# Tuning a minibinder against carbon monoxide dehydrogenase subunit G

The target is subunit G of a bacterial carbon monoxide dehydrogenase, or possibly one domain of it. The binder is a helical protein of 93 residues.

Target sequence: MVLREGNELKIEGTYTFKASREKVWRLLLDPKIIAGCVPGCEELKEIGPDQYEAVTRGGAKGGSMGKVSIKEKRAPEHYVVSGKGLGNSTVTVGDVSIDLEESGEQTVVKYTTDAKVGGLLASLGQKMVGGMAKMMADQFFKKVESFL

Starting binder: SEERRRFEERARAFLESAGVEFTEEEADIFQDPDEGYSDETPFLGMFFWALMKLRMRGASREELERVVEQQRALADSPEFAEKLQRLLDELLN

The two are predicted to dock like this:
């Protein structure tokens, strides 16, 4: 974890799936599966090729959490997730780079993103906030894995 | 210090009642904080981290606010509960 401009965090880590890279790719790129893995998300509604609107469960703002784009796809090994309107007033997350590497009968997924953290959350410290981000990522991937 | 011990006792009671467990790596983060923050900051972070775990399990905003209010009622430091409420607001906005 590396900070550059005070409140900026570089978040990176890995998760290992007990499945082939092709299977993991299909899970990660399936909007129905991913919607079930994101807290508060009811649906990733397709609004165009690799373009989705994240819909909440009766949330404020009329049921929209923001928009998600999948970019730079190189199946089955790489893609970038770009979100707009998905943050809150305290945390802004940049594009998330996802790389899949097959290792034996398993797949190692590497994720990398930058985040800006403000408000009282930033005062908890880099280790605390960075650790929380990694815990959230682990739980997300663990939930995705449960769809195997 | 006495204040630190009280926070530790309260944190342990909270984790047990909420059914929240931390991994060894997570616990190490709480025990080895970044330079320069106060004695209460690791406990504030730990409570907020626990709230995040409860939220990920599906806890409603009302349930999370009830937890914060319980801490306000028990706190020797109103500032701690106020900070926890602000973190919760930041989480849910």
């Amino acid at each position: 974890m590396v900070l550059r401009e005070g409140n900026e965090l570089k978040i990176e880590g890995t998760y290992t799936f007990k499945a082939s890279r092709e299977k993991v790719w299909r899970l990660l790129l399936d909007p129905k599966i991913i919607a079930g893995c994101v807290p508060g998300c009811e649906e990733l509604k397709e609004i165009g090729p690799d373009q989705y609107e994240a819909v909440t469960r009766g949330g404020a703002k009329g049921g929209s959490m923001g928009k998600v784009s999948i970019k730079e796809k190189r199946a089955p090994e790489h893609y970038v997730v770009s979100g707009k309107g998905l943050g809150n007033s305290t945390v802004t997350v940049g594009d998330v780079s996802i790389d899949l590497e097959e290792s034996g009968e398993q797949t190692v997924v590497k994720y990398t993103t930058d985040a800006k953290v403000g408000g009282l959350l930033a005062s908890l410290g880099q280790k605390m906030v960075g650790g929380m981000a990694k815990m959230m990522a682990d739980q997300f991937f663990k939930k995705v894995e449960s769809f195997l | 210090s006495e204040e630190r011990r009280r926070f530790e006792e309260r944190a342990r009671a909270f984790l047990e009642s909420a059914g929240v467990e931390f991994t060894e790596e997570e616990a190490d983060i709480f025990q080895d904080p970044d330079e320069g923050y106060s004695d209460e900051t690791p406990f504030l972070g730990m409570f907020f981290w626990a709230l995040m775990k409860l939220r990920m399990r599906g806890a409603s905003r009302e349930e999370l606010e009830r937890v914060v209010e319980q801490q306000r009622a028990l706190a020797d430091s109103p500032e701690f509960a106020e900070k926890l409420q602000r973190l919760l607001d930041e989480l849910l906005n």

The site is a largely helical stretch of the target from Leu120 to Phe140, rich in leucine and methionine, together with loops around its Pro39 and Asn88. The starting binder meets it with helices 2, 3 and 5 and the loop after helix 2. Every structure and binding effect described here is computed, and none is measured.

Each mutant is made from the best design so far, called the reference, and compared with it. Swaps are always in the binder. Residues numbered above 93 belong to the target, and its lower-numbered residues are identified as they appear.

## 1. Gly45Ile

Gly45Ile renders the binder less potent at binding the target, according to the prediction. Gly45, in helix 3, lies just within reach of Leu124, Met128 and Met132, while the mutant cannot be placed reliably on the target. A branched side chain may not fit where glycine lets the helices approach closely. The starting design remains the reference.

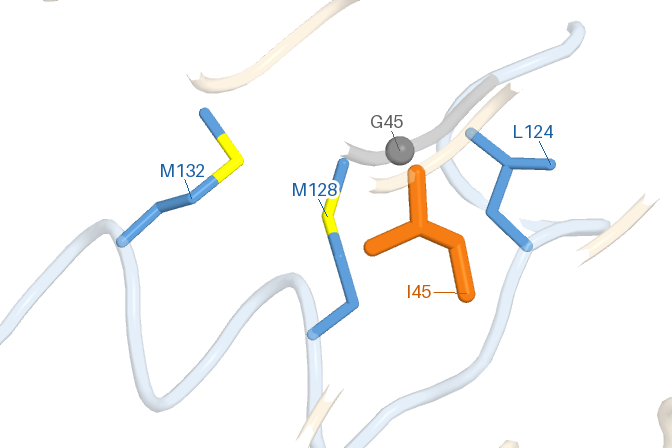
Gly45Ile is shown with the old residue in gray, the new one in orange, and target residues Leu124, Met128 and Met132 in blue. Each close-up shows one of several predicted models, with close polar atoms joined by dashes; the text goes by what most predictions agree on, which may be fewer bonds.

## 2. Met56Phe

The Met56Phe mutant is predicted to bind about as well as the reference. Met56, in helix 3, rests against Met135, Met136 and Gln139. Phenylalanine keeps the latter two and exchanges Met135 for the target's Pro39, while binder Met52 loses Met132. One nonpolar contact seems to substitute for another, and the swap is not kept.

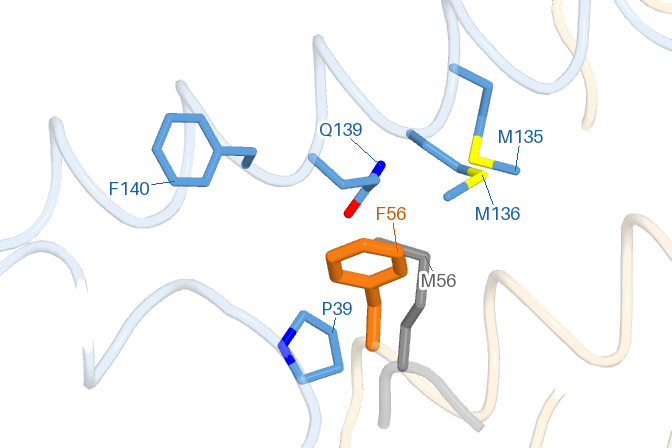
Met56Phe is shown with target residues Pro39, Met135, Met136, Gln139 and Phe140.

## 3. Phe48Val

Phe48Val is expected to leave binding about as it is. In helix 3, the smaller valine keeps Met132 but no longer reaches Leu121. Binder Trp49 gains a hydrogen bond to the Met128 backbone, Met56 picks up the target's Pro39 and Phe140, and Met52 loses Met136. The ring at 48 appears dispensable, perhaps because its neighbors compensate. The reference is unchanged.

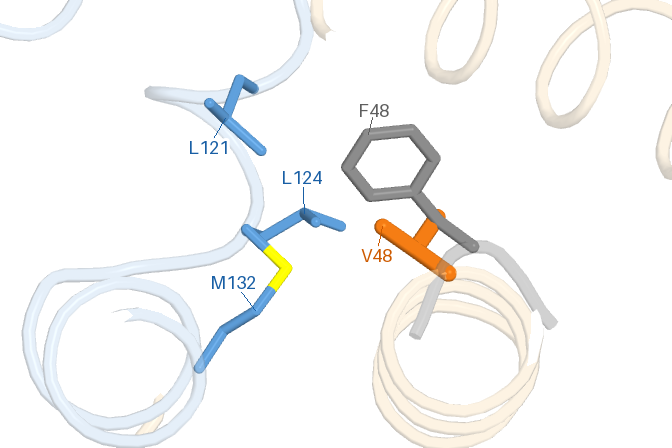
Phe48Val is shown with target residues Leu121, Leu124 and Met132.

## 4. Asp32Gln/Leu44Phe/Phe48Met

Once Asp32Gln/Leu44Phe/Phe48Met is introduced, predicted binding becomes weaker. The binder's loop residue Asp32 forms a salt bridge and a backbone hydrogen bond with Lys127, and neutral glutamine keeps neither. In helix 3, Phe44 only grazes Leu124, which leucine nestled against, while Met48 retains Leu121 and Met132. The lost charge pair is a plausible cause, though the swaps cannot be separated. None is kept.

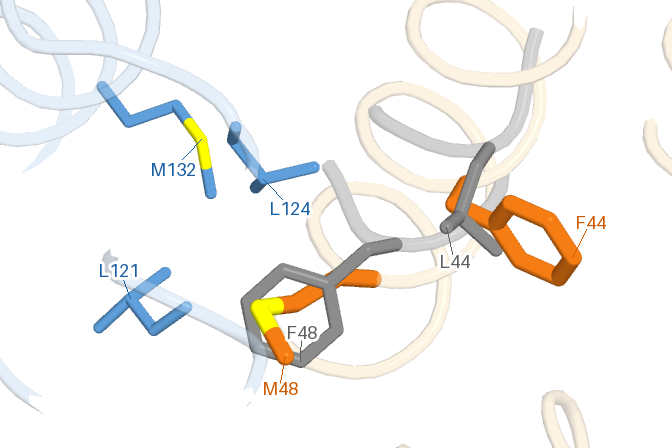
Phe48Met and Leu44Phe are shown with target residues Leu121, Leu124 and Met132.

## 5. Ile29Val/Lys83Arg/Leu87Lys

The predicted outcome for Ile29Val/Lys83Arg/Leu87Lys is a loss against the reference. Originally, Ile29 in helix 2 meets Lys127 and Met128. In helix 5, Lys83 touches Leu120, and Leu87 sits among Leu120, Leu121 and Leu124. The mutant has no dependable bound arrangement, so its contacts cannot be read. Burying a charge among three leucines could be costly, but that is only an inference. The reference stands.

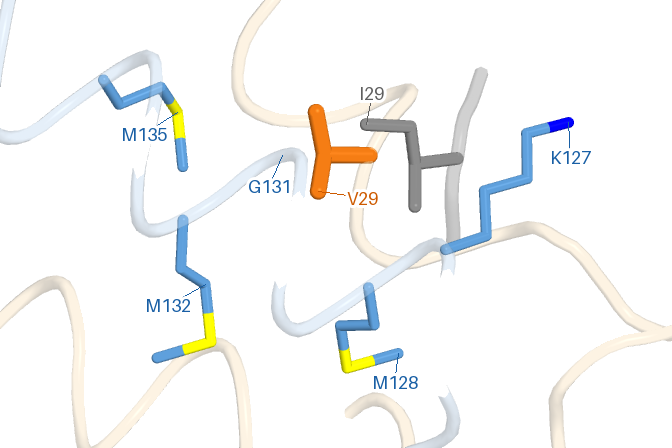
Ile29Val is shown with target residues Lys127, Met128, Gly131, Met132 and Met135.

## 6. Pro33Ala/Lys83Ile/Glu90Tyr

Pro33Ala/Lys83Ile/Glu90Tyr renders the binder less potent in the model. Binder Glu90, in helix 5, hydrogen-bonds to the backbone of Leu120 and Leu121, and its own backbone bonds to the target's Asn88. Tyrosine keeps only a contact with the target's Thr90. Ile83 loses Leu120, loop position 33 has no lasting contact either way, and Asp32 loses its salt bridge. A carboxylate suits the exposed backbone NH groups at the start of a helix, so its removal may contribute. The swaps are dropped.

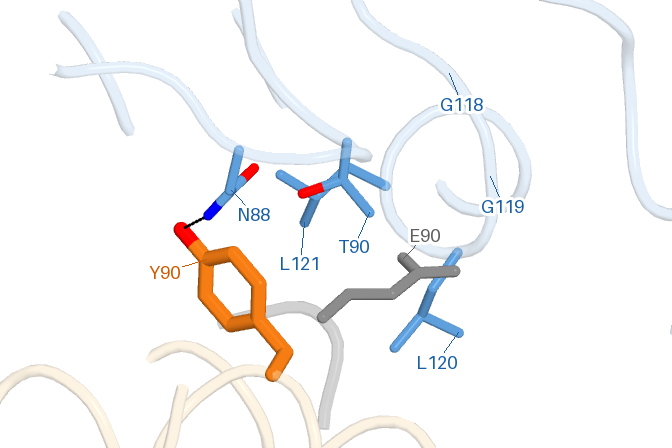
Glu90Tyr is shown with target residues Asn88, Thr90, Gly118, Gly119, Leu120 and Leu121.

## 7. Ala27Val/Phe48Thr/Glu63Asp

The Ala27Val/Phe48Thr/Glu63Asp mutant is predicted to be a stronger binder than the reference. Positions 27 and 63, in helices 2 and 4, make no lasting target contact before or after. Thr48 keeps Met132 and gives up Leu121. Binder Ile29 shifts from Lys127 toward Gly131 and Met135, and Glu26 also reaches Met135, while Leu44 loses Leu124 and Trp49 loses Met128.

The similarly sized Val48 made no predicted difference, so shrinking this side chain is not a sufficient explanation, and no single swap can be credited. All three carry forward in the new reference.

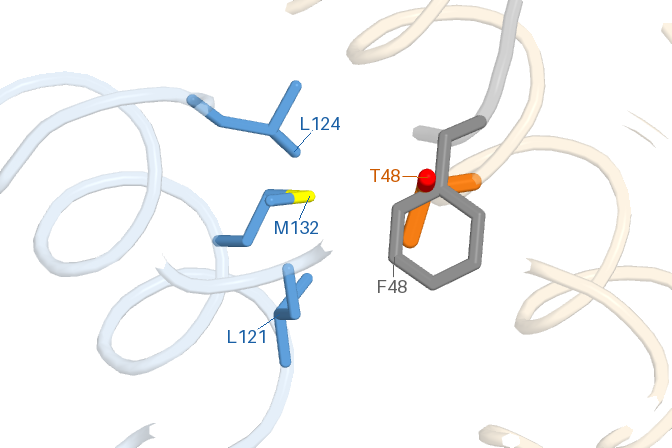
Phe48Thr is shown with target residues Leu121, Leu124 and Met132.

## 8. Phe30Ile

Phe30Ile is expected to improve binding greatly. In the current reference, Phe30 in helix 2 lies across Met128, Met132 and Met135, whereas isoleucine just brushes Met128. Around it, binder Trp49 regains Met128, Thr48 reaches Leu124, and Ile29 returns to Lys127 as it and Glu26 leave Met135.

The ring may have crowded the interface and kept helix 3 from settling. A residue can touch a lot of the target and still get in its neighbors' way. This mutant becomes the reference.

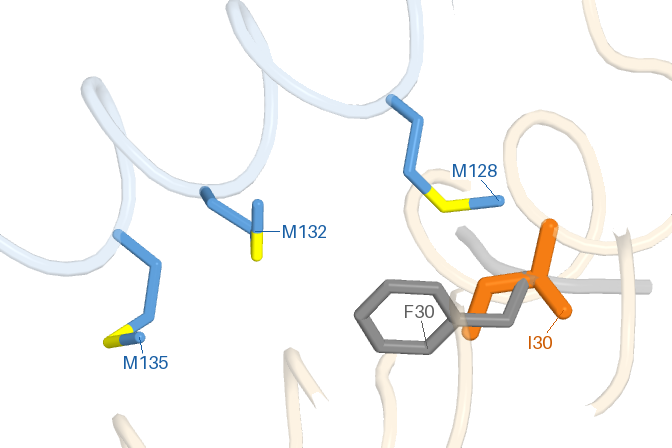
Phe30Ile is shown with target residues Met128, Met132 and Met135.

## 9. Ile29Tyr/Gly45Trp/Met56Tyr

Once Ile29Tyr/Gly45Trp/Met56Tyr is introduced, modelled binding becomes much weaker. Tyr29 only skims Lys127 and Gly131. Trp45 presses against Met128, which binder Trp49 loses. Tyr56 gives up Met136 and Phe140 but gains a backbone hydrogen bond to Lys143. The Asp32 hydrogen bond to Lys127 and the Thr48 contact with Leu124 also disappear. Crowding at 45 would fit the earlier isoleucine result, though all three rings could contribute. The reference stays.

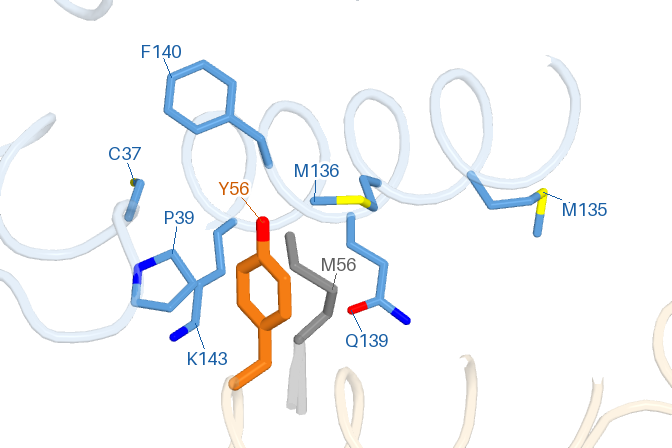
Met56Tyr is shown with target residues including Pro39, Met136, Gln139, Phe140 and Lys143.

## 10. Asn93Tyr

For Asn93Tyr, the computed outcome is a loss of binding. The binder's last residue lightly touches the target's Asn88 and Ser89, and as tyrosine it instead grazes the target's Ala60. Binder Glu90 loses Gly119 and Arg55 loses the target's Pro39, while Met52 gains Met135. These small shifts do not clearly explain the result. Asn93 is retained.

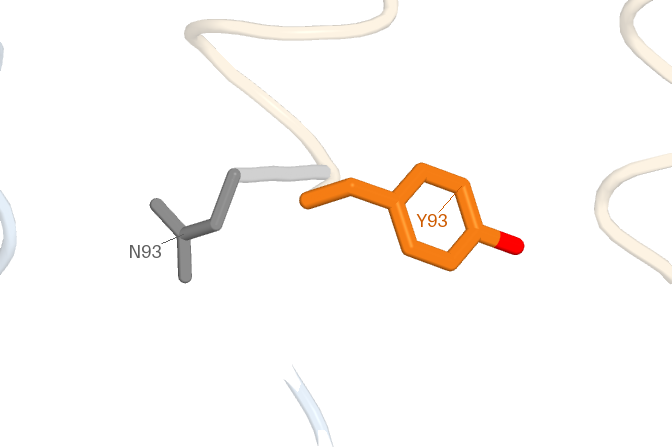
Asn93Tyr is shown with the old binder laid onto the new pose and no target residue close enough to draw.

## 11. Glu8Asp/Asp28Arg/Phe80Leu

Glu8Asp/Asp28Arg/Phe80Leu renders the binder neither more nor less potent, as predicted. These positions, in helices 1, 2 and 5, have no lasting target contact in either design. Binder Asp34 gains a salt bridge to Lys127 and Glu90 gains a contact with Leu121, but Leu87 loses Leu121 and Leu124. The indirect effects may cancel, and the swaps are not adopted.

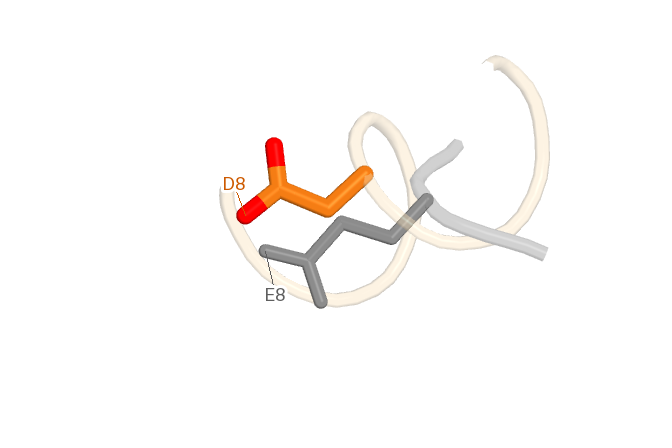
Glu8Asp is shown, with no target residue near enough to draw.

## 12. Lys53Tyr/Arg55Ala/Met56Leu

The Lys53Tyr/Arg55Ala/Met56Leu mutant is predicted to bind far more weakly than the reference. Before the swaps, Lys53 lies against Met135, Arg55 against the target's Pro39, and Met56 against that proline, Met136, Gln139 and Phe140. The mutant's position on the target is too uncertain to interpret. Replacing three long, flexible side chains on helix 3 together may spoil the fit, but the cause is unresolved. The reference holds.

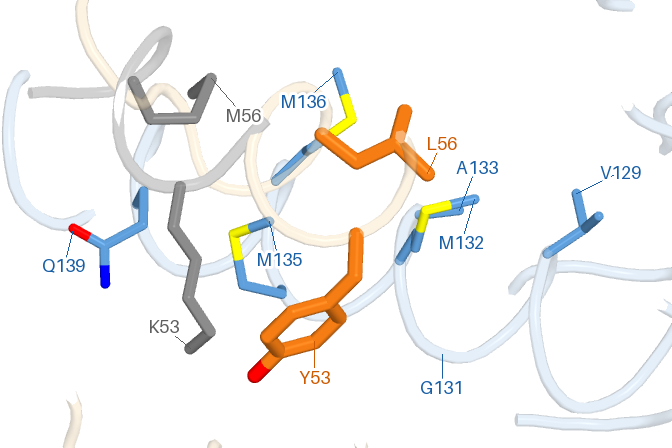
Met56Leu and Lys53Tyr are shown on the earlier design's pose, with target residues including Met132, Met135, Met136 and Gln139.

## 13. Trp49Leu

Trp49Leu is expected to weaken binding sharply. Trp49, in helix 3, spans Met128, Gly131, Met132 and Met135. Leucine still reaches the methionines but misses Gly131, and binder Met56 slips from Met136 and the target's Pro39 toward Met135. Having no side chain, Gly131 probably leaves a shallow hollow that the broad indole ring covers and leucine cannot. Trp49 stays.

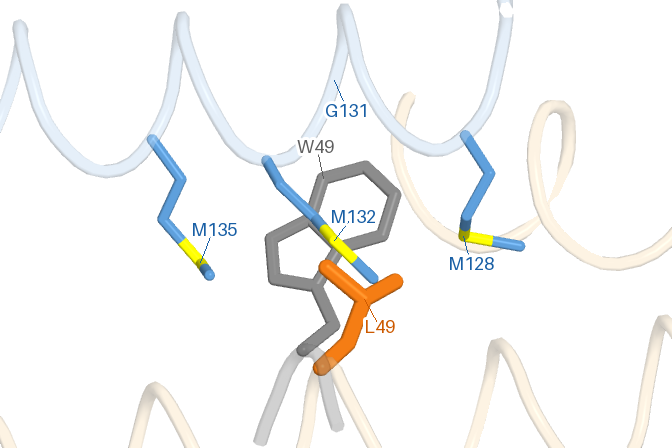
Trp49Leu is shown with target residues Met128, Gly131, Met132 and Met135.

## 14. Arg86Lys/Leu87Ile/Glu90Val

Once Arg86Lys/Leu87Ile/Glu90Val is introduced into helix 5, predicted binding becomes far weaker. Lys86 loosens the contact with Leu120, and Ile87 keeps Leu120 but loses Leu121 and Leu124. Val90 touches Leu121 and the target's Thr90 but makes none of the glutamate's hydrogen bonds. Both the nonpolar fit and the polar anchoring suffer, and their shares in the result are unknown. The mutant is set aside.

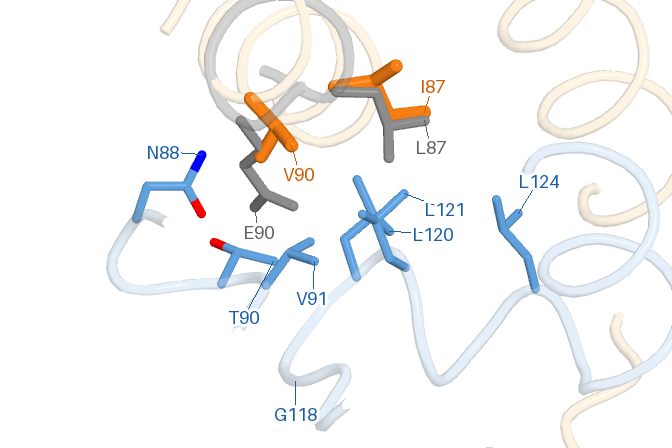
Glu90Val and Leu87Ile are shown with target residues including Asn88, Thr90, Leu120, Leu121 and Leu124.

## 15. Met56Asn

The predicted outcome for Met56Asn, compared with the reference, is a wash. The short, polar asparagine leaves Phe140 and the target's Pro39, and makes only glancing contact with Met135, Met136 and Gln139. Binder Met52 gains Met135 and Ile29 gains Met128. Together with Met56Phe, this suggests that position 56 contributes less than its contacts imply. Methionine remains.

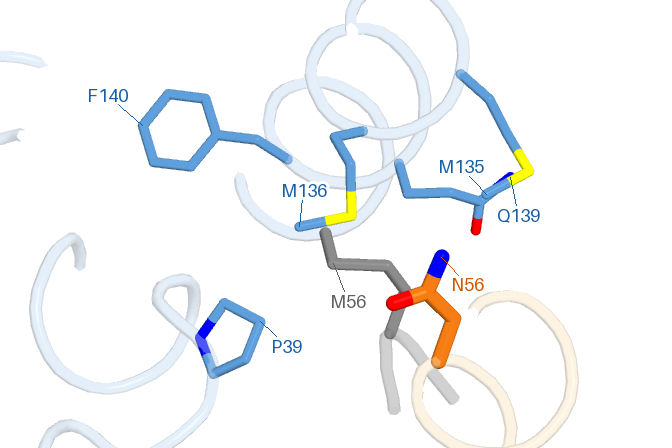
Met56Asn is shown with target residues Pro39, Met135, Met136, Gln139 and Phe140.

## 16. Thr48Phe/Trp49Met/Arg61Val

Thr48Phe/Trp49Met/Arg61Val renders the binder less potent in the prediction. The restored Phe48 trades Leu124 for Leu121, which binder Leu87 loses. Met49 keeps Met132 and Met135 but misses Met128 and Gly131. Position 61, in helix 4, makes no lasting target contact either way. Losing the indole is a likely contributor given Trp49Leu, although it is not isolated here. The reference is unchanged.

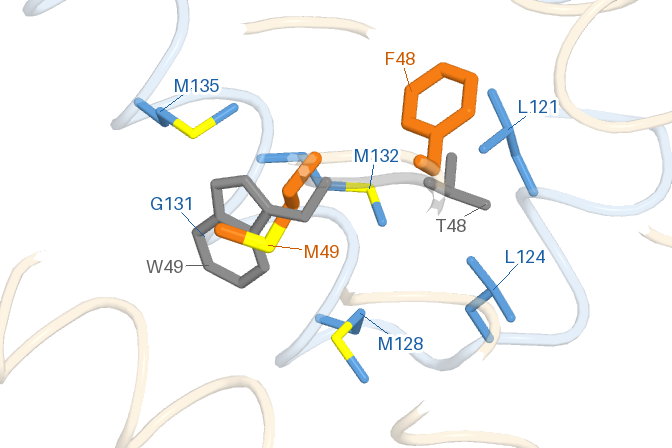
Trp49Met and Thr48Phe are shown with target residues Leu121, Leu124, Met128, Gly131, Met132 and Met135.

## 17. Asp32Gly/Trp49Tyr/Leu91Ala

The Asp32Gly/Trp49Tyr/Leu91Ala mutant is predicted to be a much weaker binder than the reference. Gly32 loses both the salt bridge and the hydrogen bond to Lys127. Tyr49 covers Gly131, Met132 and Met135 but falls short of Met128. In helix 5, Ala91 scarcely reaches Leu121, where leucine fitted closely. Three parts of the interface change together, so the blame cannot be assigned to one. None of the swaps is kept.

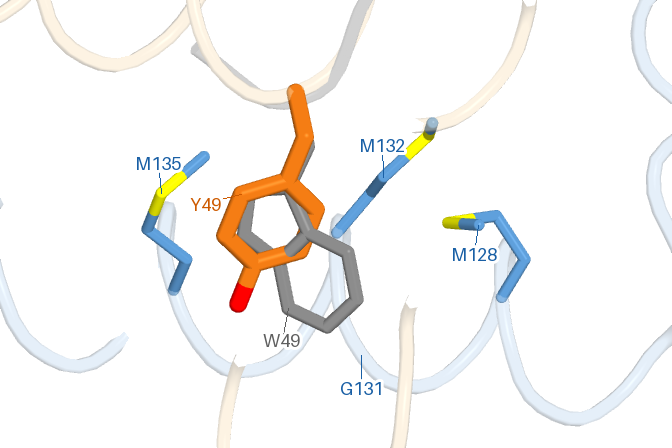
Trp49Tyr is shown with target residues Met128, Gly131, Met132 and Met135.

## The final design

The best design overall is mutant 8, which carries Ala27Val/Phe30Ile/Phe48Thr/Glu63Asp. It is predicted to bind far better than the starting design, and its interface is modelled with confidence.

Final binder: SEERRRFEERARAFLESAGVEFTEEEVDIIQDPDEGYSDETPFLGMFTWALMKLRMRGASREDLERVVEQQRALADSPEFAEKLQRLLDELLN

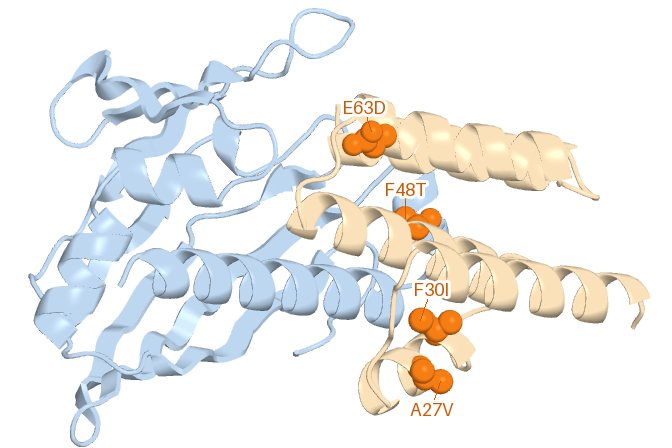
The final complex is shown with the target in pale blue, the binder in pale orange, and side chains that differ from the start as orange spheres.

## What this target wants

The predictions favor tryptophan at binder position 49, lying over Gly131 and the surrounding methionines. They also favor room around it, with isoleucine rather than phenylalanine at 30 and glycine at 45. Position 48 needs no ring, and threonine serves in the best design.

On helix 5, the predictions favor leucines at 87 and 91 against the target's leucine patch, with Glu90 bonding to the backbone of Leu120 and Leu121. In the binder's loop, they favor Asp32 paired with Lys127. These preferences are less certain, because each position was changed only alongside others.

Position 56 tolerates both phenylalanine and asparagine, with no predicted gain from either. The changes the predictions argue against are a smaller side chain at 49, bulk at 45, tyrosine at 93 and, more tentatively, a positive charge at 87 or removal of the carboxylates at 32 and 90.